The target is archease from a Candidatus Bathyarchaeota archaeon.

Target sequence: MPKDPERGYKFLEHTSDAYVEAWAPTFEEAFVESANAFYQTMLSLENVQPKREEQIQVVGHDEKELLFNWLETLLLRFDIDGMAYSTFRINPISRRTPPLKLRATIGGEAYSREKHGAKVEIKGITYHLMTIDKHANRVTIRFILDL

Starting binder: DEVARLRRQLAMLRIRERRAVRYAEGKVAKHGGAEREQYIERLREVREYFRETIAEQRRRLRRAEAAQ

Predicted starting complex, target first:
Amino acid sequence: MPKDPERGYKFLEHTSDAYVEAWAPTFEEAFVESANAFYQTMLSLENVQPKREEQIQVVGHDEKELLFNWLETLLLRFDIDGMAYSTFRINPISRRTPPLKLRATIGGEAYSREKHGAKVEIKGITYHLMTIDKHANRVTIRFILDL
Amino acid sequence: DEVARLRRQLAMLRIRERRAVRYAEGKVAKHGGAEREQYIERLREVREYFRETIAEQRRRLRRAEAAQ
């Protein structure tokens, strides 16, 4: 009987913030699951339709900074542009020379409280308790969303 | 330990502030009409948010430094 899906996310116990664990077979797919958890914290992700696609690039000097900047980009687009996304296609990250570059096609639509709901506000991303653990067929990341 | 943690958090808040303000300013510069006015209001809200948040973090840091 399978106990855990091959990829996914869950919220761990924390007093006041959202403590996310996200996992997948690859590094890029784990970043996709981190985005899913990010939106599910604030809204009903199942109601977000990928009506518009955009291409974005995120850079970081190491993997944790890349994760931070990935989530921060999503937060900026939510807070400033009023956009929520539900599909994420991340190109393989092939270069090890800093800065690391993540290129993605993201699909979503304008956020609407009526359609997508309103759970909690994310005030920011932190490096506190951020971890990235790589194994043969599984990448697991953990991070805190400041509420 | 606590002081070091709070200093790191403050540094990250300043980076986040610069990114958010720069992004919002870019939107203001790129748009006109009603969209521009919406982004101007958002920029004002973003600046206020970081002003308040950084001030609170500085107070926490000062208290932690006084306690060591």

Structures and outcomes here are computed, not measured, with each effect judged from a predicted interface.

The first candidate was R16P, in the binder's first helix. The starting design had no reliable placement on the target, so R16 had no known partners. The change was predicted to weaken binding and was dropped. Placement stayed uncertain, and proline, which lacks a backbone NH, may have disrupted the helix.

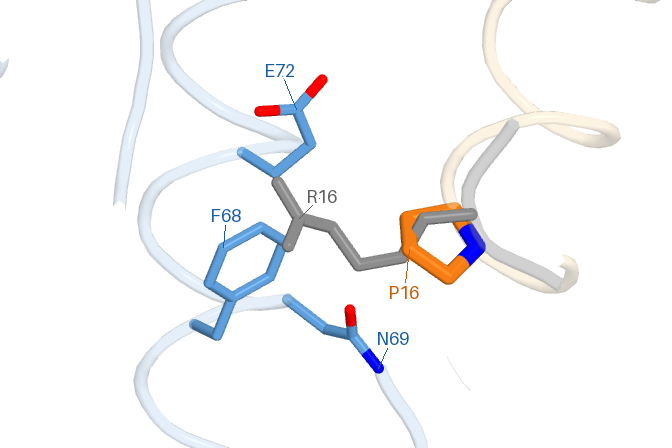
R16P near target F68, N69 and E72, with the old binder laid onto the new pose (old side chain gray, new orange, target residues blue). Each close-up shows one of several predicted models, with close polar atoms joined by dashes; the discussion ignores those that don't recur across predictions.

K27A shortened a lysine in the same helix, also without assignable contacts. This candidate was expected to bind more weakly, and with no trustworthy pose the reason was unclear.

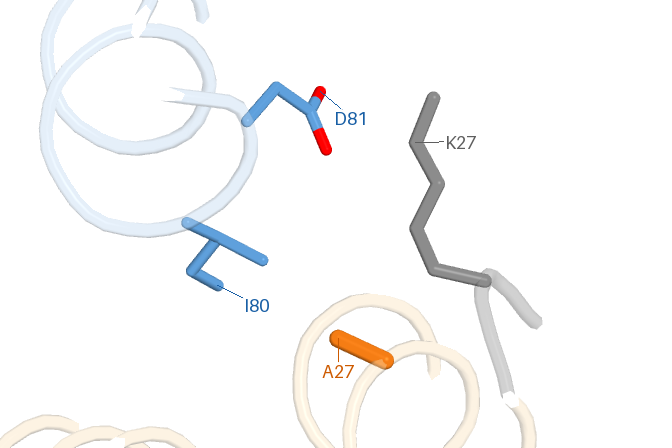
K27A with target I80 and D81.

R19K+A20M+E35S altered two first-helix positions and one in the second helix, none with established partners. Predicted binding became far tighter, and this became the working design. A defined pose emerged: binder K19 formed a salt bridge with target E72, M20 lay against target D79 and I80, and S35 made no lasting contact. A longer nonpolar side chain at 20 plausibly helped anchor the helix, though no change was tested alone.

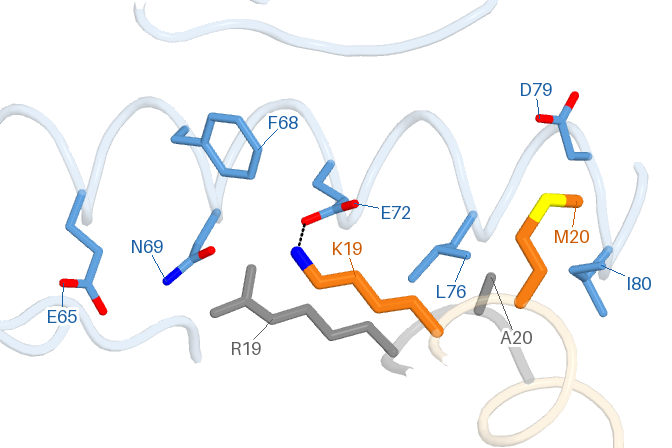
R19K+A20M with target E72, L76, D79 and I80.

A24I enlarged an alanine that rested against target I80. The candidate was predicted to bind far more weakly. It lost its defined pose, suggesting too little room for a branched side chain where the helices meet.

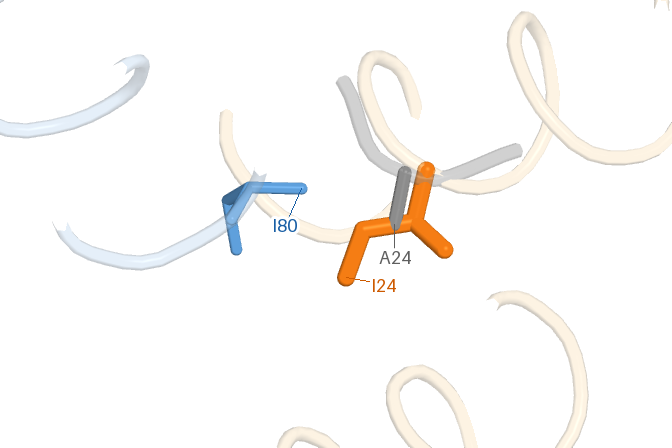
A24I with target I80.

R16E+Y23F+R42H changed three contact residues. R16 had lain against target K123 and hydrogen-bonded to its backbone. Y23 had covered target L76, I80 and D81, hydrogen-bonding to D81, while R42, in the second helix, had touched target I80 and bonded to the D79 backbone. Modelled binding was far weaker, with no reliable pose. Any of the three could have been responsible, since each removed or shortened a hydrogen-bond donor.

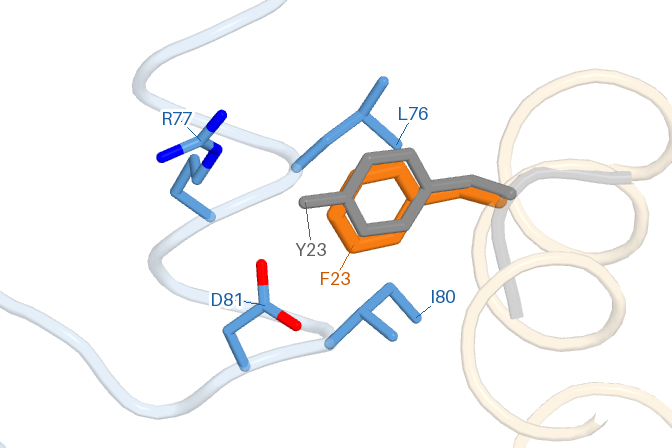
Y23F laid onto the earlier pose, with target L76, R77, I80 and D81.

G26L replaced a first-helix glycine that had no steady contact with the target. Tighter binding was predicted, and the change was kept. L26 made no steady contact either, so the benefit may have come from stabilizing the helix, which leucine favors more than glycine does.

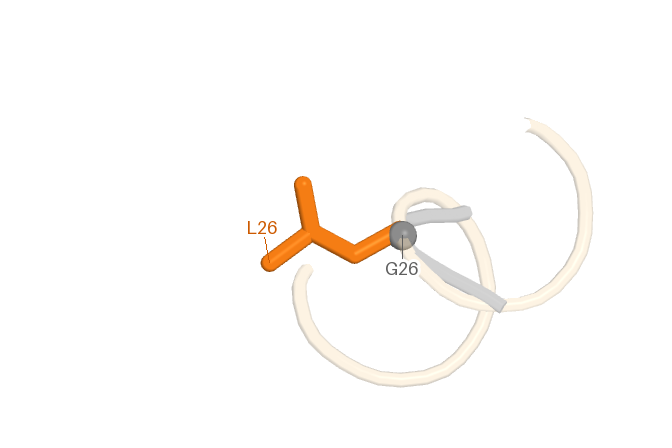
G26L, with no target residue close enough to draw.

Y23H exchanged the tyrosine spanning target L76, I80 and D81 for a smaller, more polar ring. On its own, this made predicted binding far weaker. The pose became uncertain, probably because histidine could neither cover the nonpolar pair as well nor reach D81 as the hydroxyl had.

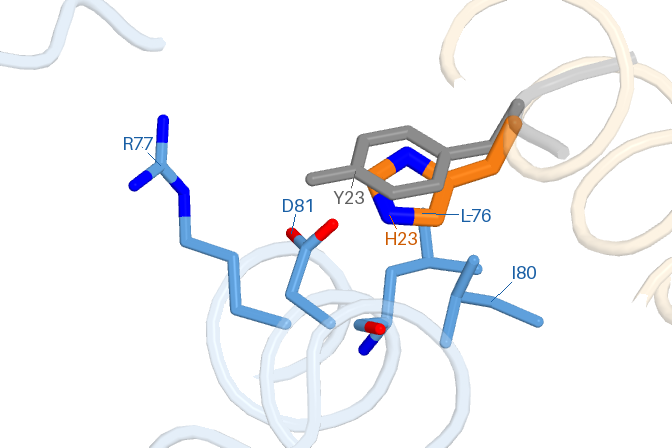
Y23H laid onto the earlier pose, with target L76, R77, I80 and D81.

I15R put a charge at a first-helix position with no steady target contact. The candidate was computed to bind more weakly and was set aside. R15 found no partner, and although binder M12 gained contact with target D146, the contacts did not explain the loss.

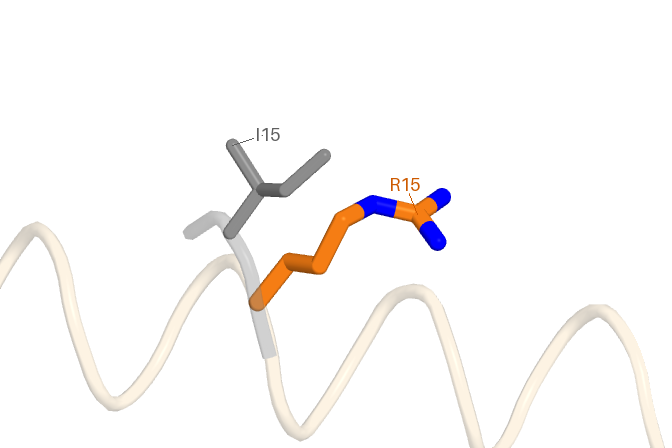
I15R, with no target residue close enough to draw.

I15R+Q38K+T53E combined that change with two in the second helix, where neither old residue had a steady target contact. This combination was predicted to bind more tightly and became the working design. R15 now lay against target F68 and formed a salt bridge with E72, and binder M12 also met F68. K38 only grazed target D81, and E53 had no lasting contact. Since I15R alone had fared worse, its value apparently depended on one or both companions, perhaps through a subtle repositioning.

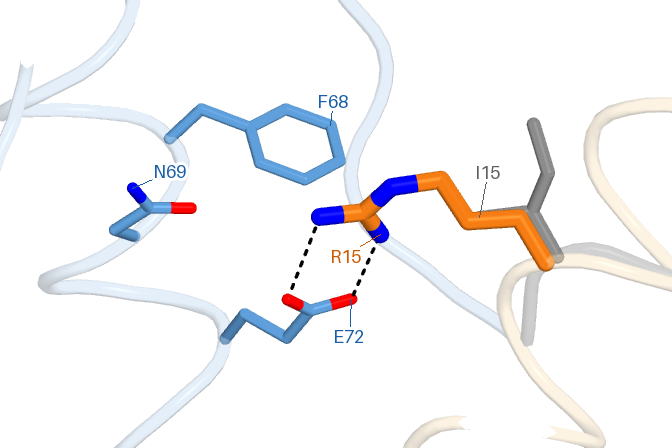
I15R with target F68, N69 and E72.

M12F+R15K+R16K came next. M12 and R15 had shared target F68, and R15 had paired with E72. R16 had by then touched target L75, paired with D79 and bonded to the K123 backbone. The prediction was for far weaker binding. The pose shifted: F12 met target G124, K15 lost its partners, and K16 touched only K123, keeping the backbone bond. Lysine may not have replaced arginine's reach and multiple donors, or the new ring may have displaced the helix.

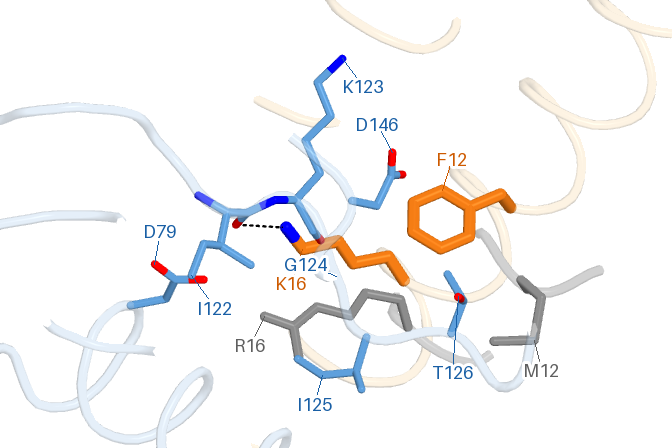
R16K+M12F with target D79, K123, G124, I125 and D146.

A4E+R22E added two acids to the first helix, at positions without steady target contacts. Binding was predicted to tighten, and both were carried forward. Neither glutamate engaged the target, but binder R16 gained packing and a salt bridge with target D146 while losing its K123 backbone bond, and M12 left F68. The effect was presumably indirect, perhaps from easing charge repulsion along an arginine-rich helix.

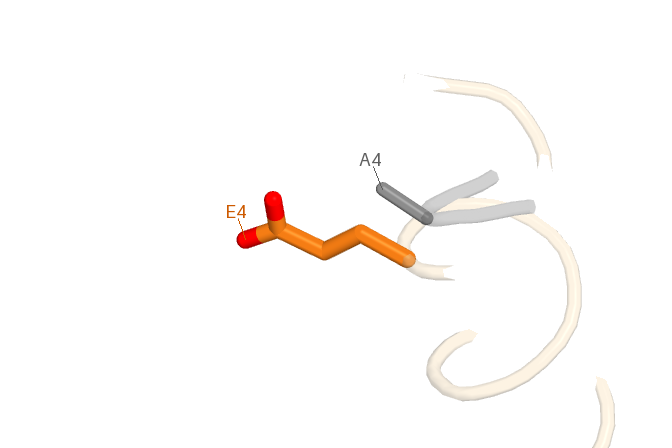
A4E, with no target residue close enough to draw.

A24V+V46I enlarged two residues near target I80, which A24 had rested on and second-helix V46 had only brushed. This candidate was expected to bind far more weakly. Both kept those contacts, but binder R16 left target G124 and D146 for D79 and the K123 backbone. Extra bulk may have nudged the helix, in keeping with A24I, though V46I could also have contributed.

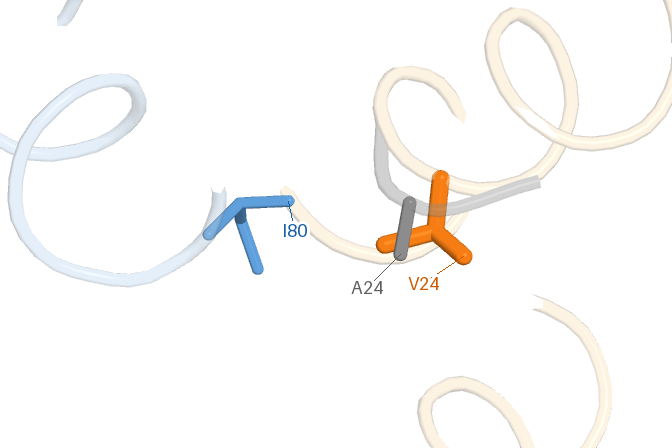
A24V with target I80.

In R15F+Y23F+K27R, the old R15 had met target F68 and E72, Y23 had covered L76 and I80 and hydrogen-bonded to D81, and K27 had formed a salt bridge with D81. Far weaker binding was predicted, and no dependable pose remained. Losing both the charge facing E72 and the hydroxyl facing D81 was a plausible cause, but the changes could not be separated.

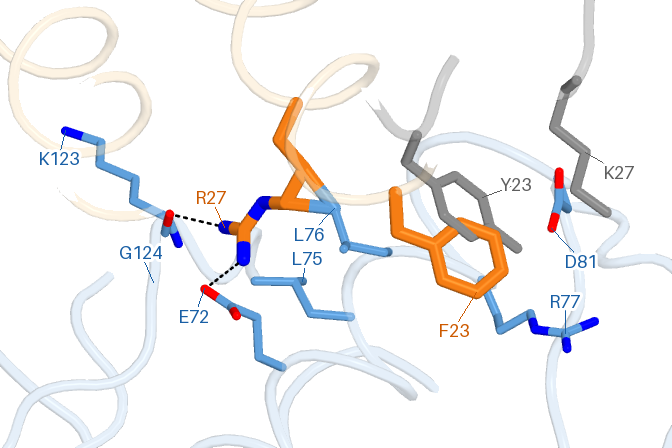
Y23F+K27R with target E72, L76, R77 and D81.

M20I+R42I+Y49F involved both helices. M20 had lain on target L76 and D79, R42 had touched I80 and bonded to the D79 backbone, and Y49 had skimmed K123. Modelled binding weakened greatly. I20 met target L76 and I80, I42 only grazed I80, and F49 had no steady partner. Binder R16 also lost target D146, and K19 lost E72. The added nonpolar surface apparently could not replace these polar partners.

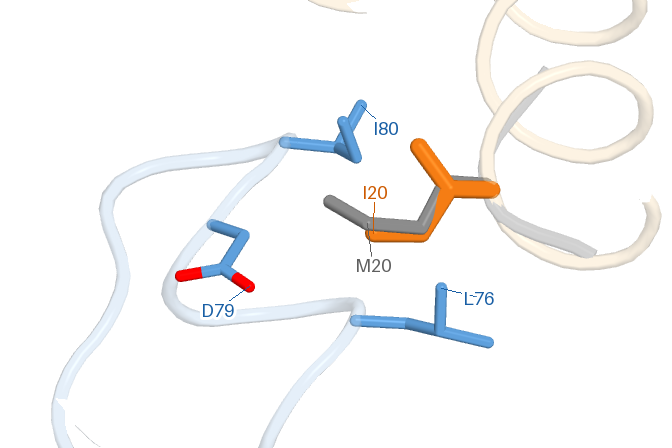
M20I with target L76, D79 and I80.

R15Q+K19D changed both basic residues beside target E72: R15 had paired with it and touched F68, and K19 had lain against it. The candidate was predicted to bind far more weakly. Its placement became uncertain, as might follow from removing two positive charges and facing a glutamate with an aspartate.

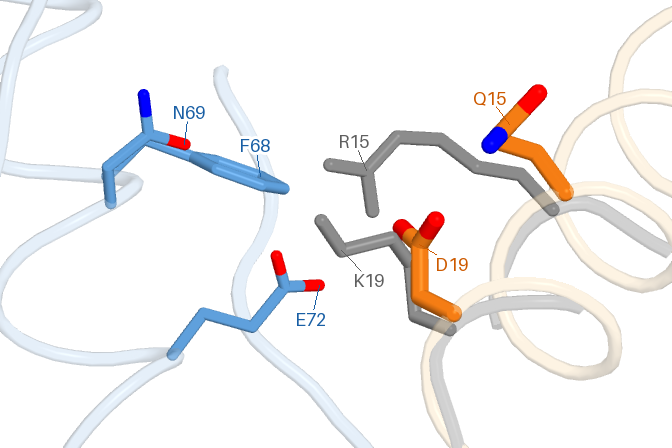
R15Q+K19D laid onto the earlier pose, with target F68, N69 and E72.

In R16A+K38Y+R42P, the old R16 had touched target K123 and G124, bonded to the I125 backbone and paired with D146. K38 had brushed target D81, and R42 had engaged D79 and I80. Computed binding was far weaker, with no settled pose. Two anchoring arginines were gone and a proline sat within the second helix, either of which might have sufficed.

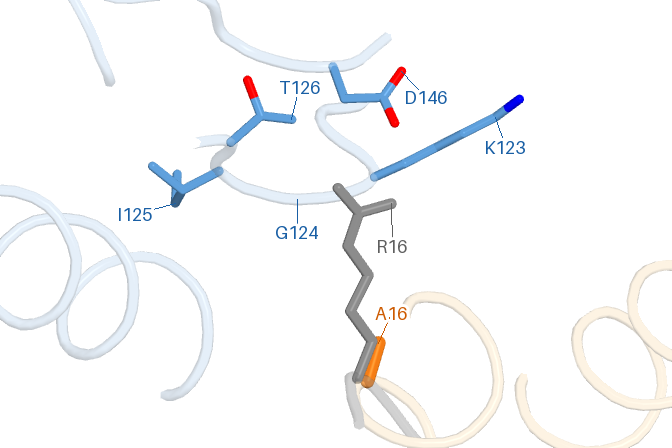
R16A laid onto the earlier pose, with target K123, G124, I125 and D146.

The best design overall carried A4E+I15R+R19K+A20M+R22E+G26L+E35S+Q38K+T53E. It had a confidently modelled interface and was predicted to bind far more tightly than the start.

Final binder: DEVERLRRQLAMLRRRERKMVEYAELKVAKHGGASREKYIERLREVREYFREEIAEQRRRLRRAEAAQ

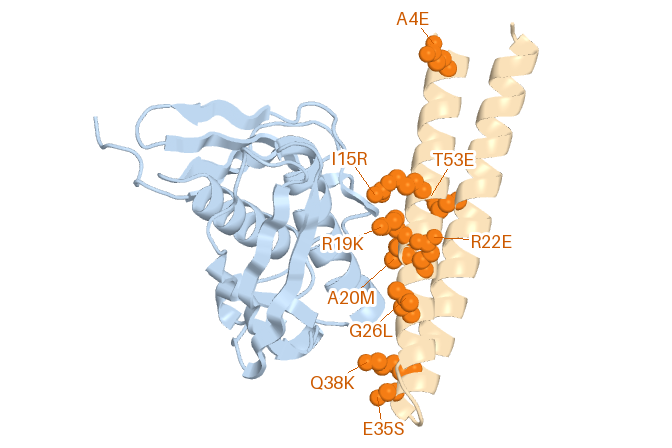
The final complex, with the target pale blue, the binder pale orange and side chains that differ from the start as orange spheres.

The predictions favored a binder that covered target L76 and I80 and met the surrounding acids with positive charges and hydrogen-bond donors. At the center, they favored a flexible methionine at binder position 20, a small alanine at 24, and tyrosine at 23 to combine packing with a bond to target D81. Binder K27 and Y39 also engaged D81, while R42 held the target's D79 backbone. Further along, binder R15 and K19 faced target E72, with R15 also on F68, and R16 reached D146 and the K123 to I125 strand.

The clearest things to avoid were branched bulk at binder position 24 and histidine at 23. Proline within the helices and replacement of the arginines at 15, 16 and 42 were also disfavored, though mostly in combined changes. Away from the interface, the predictions favored leucine over glycine at 26 and the glutamate pair at 4 and 22.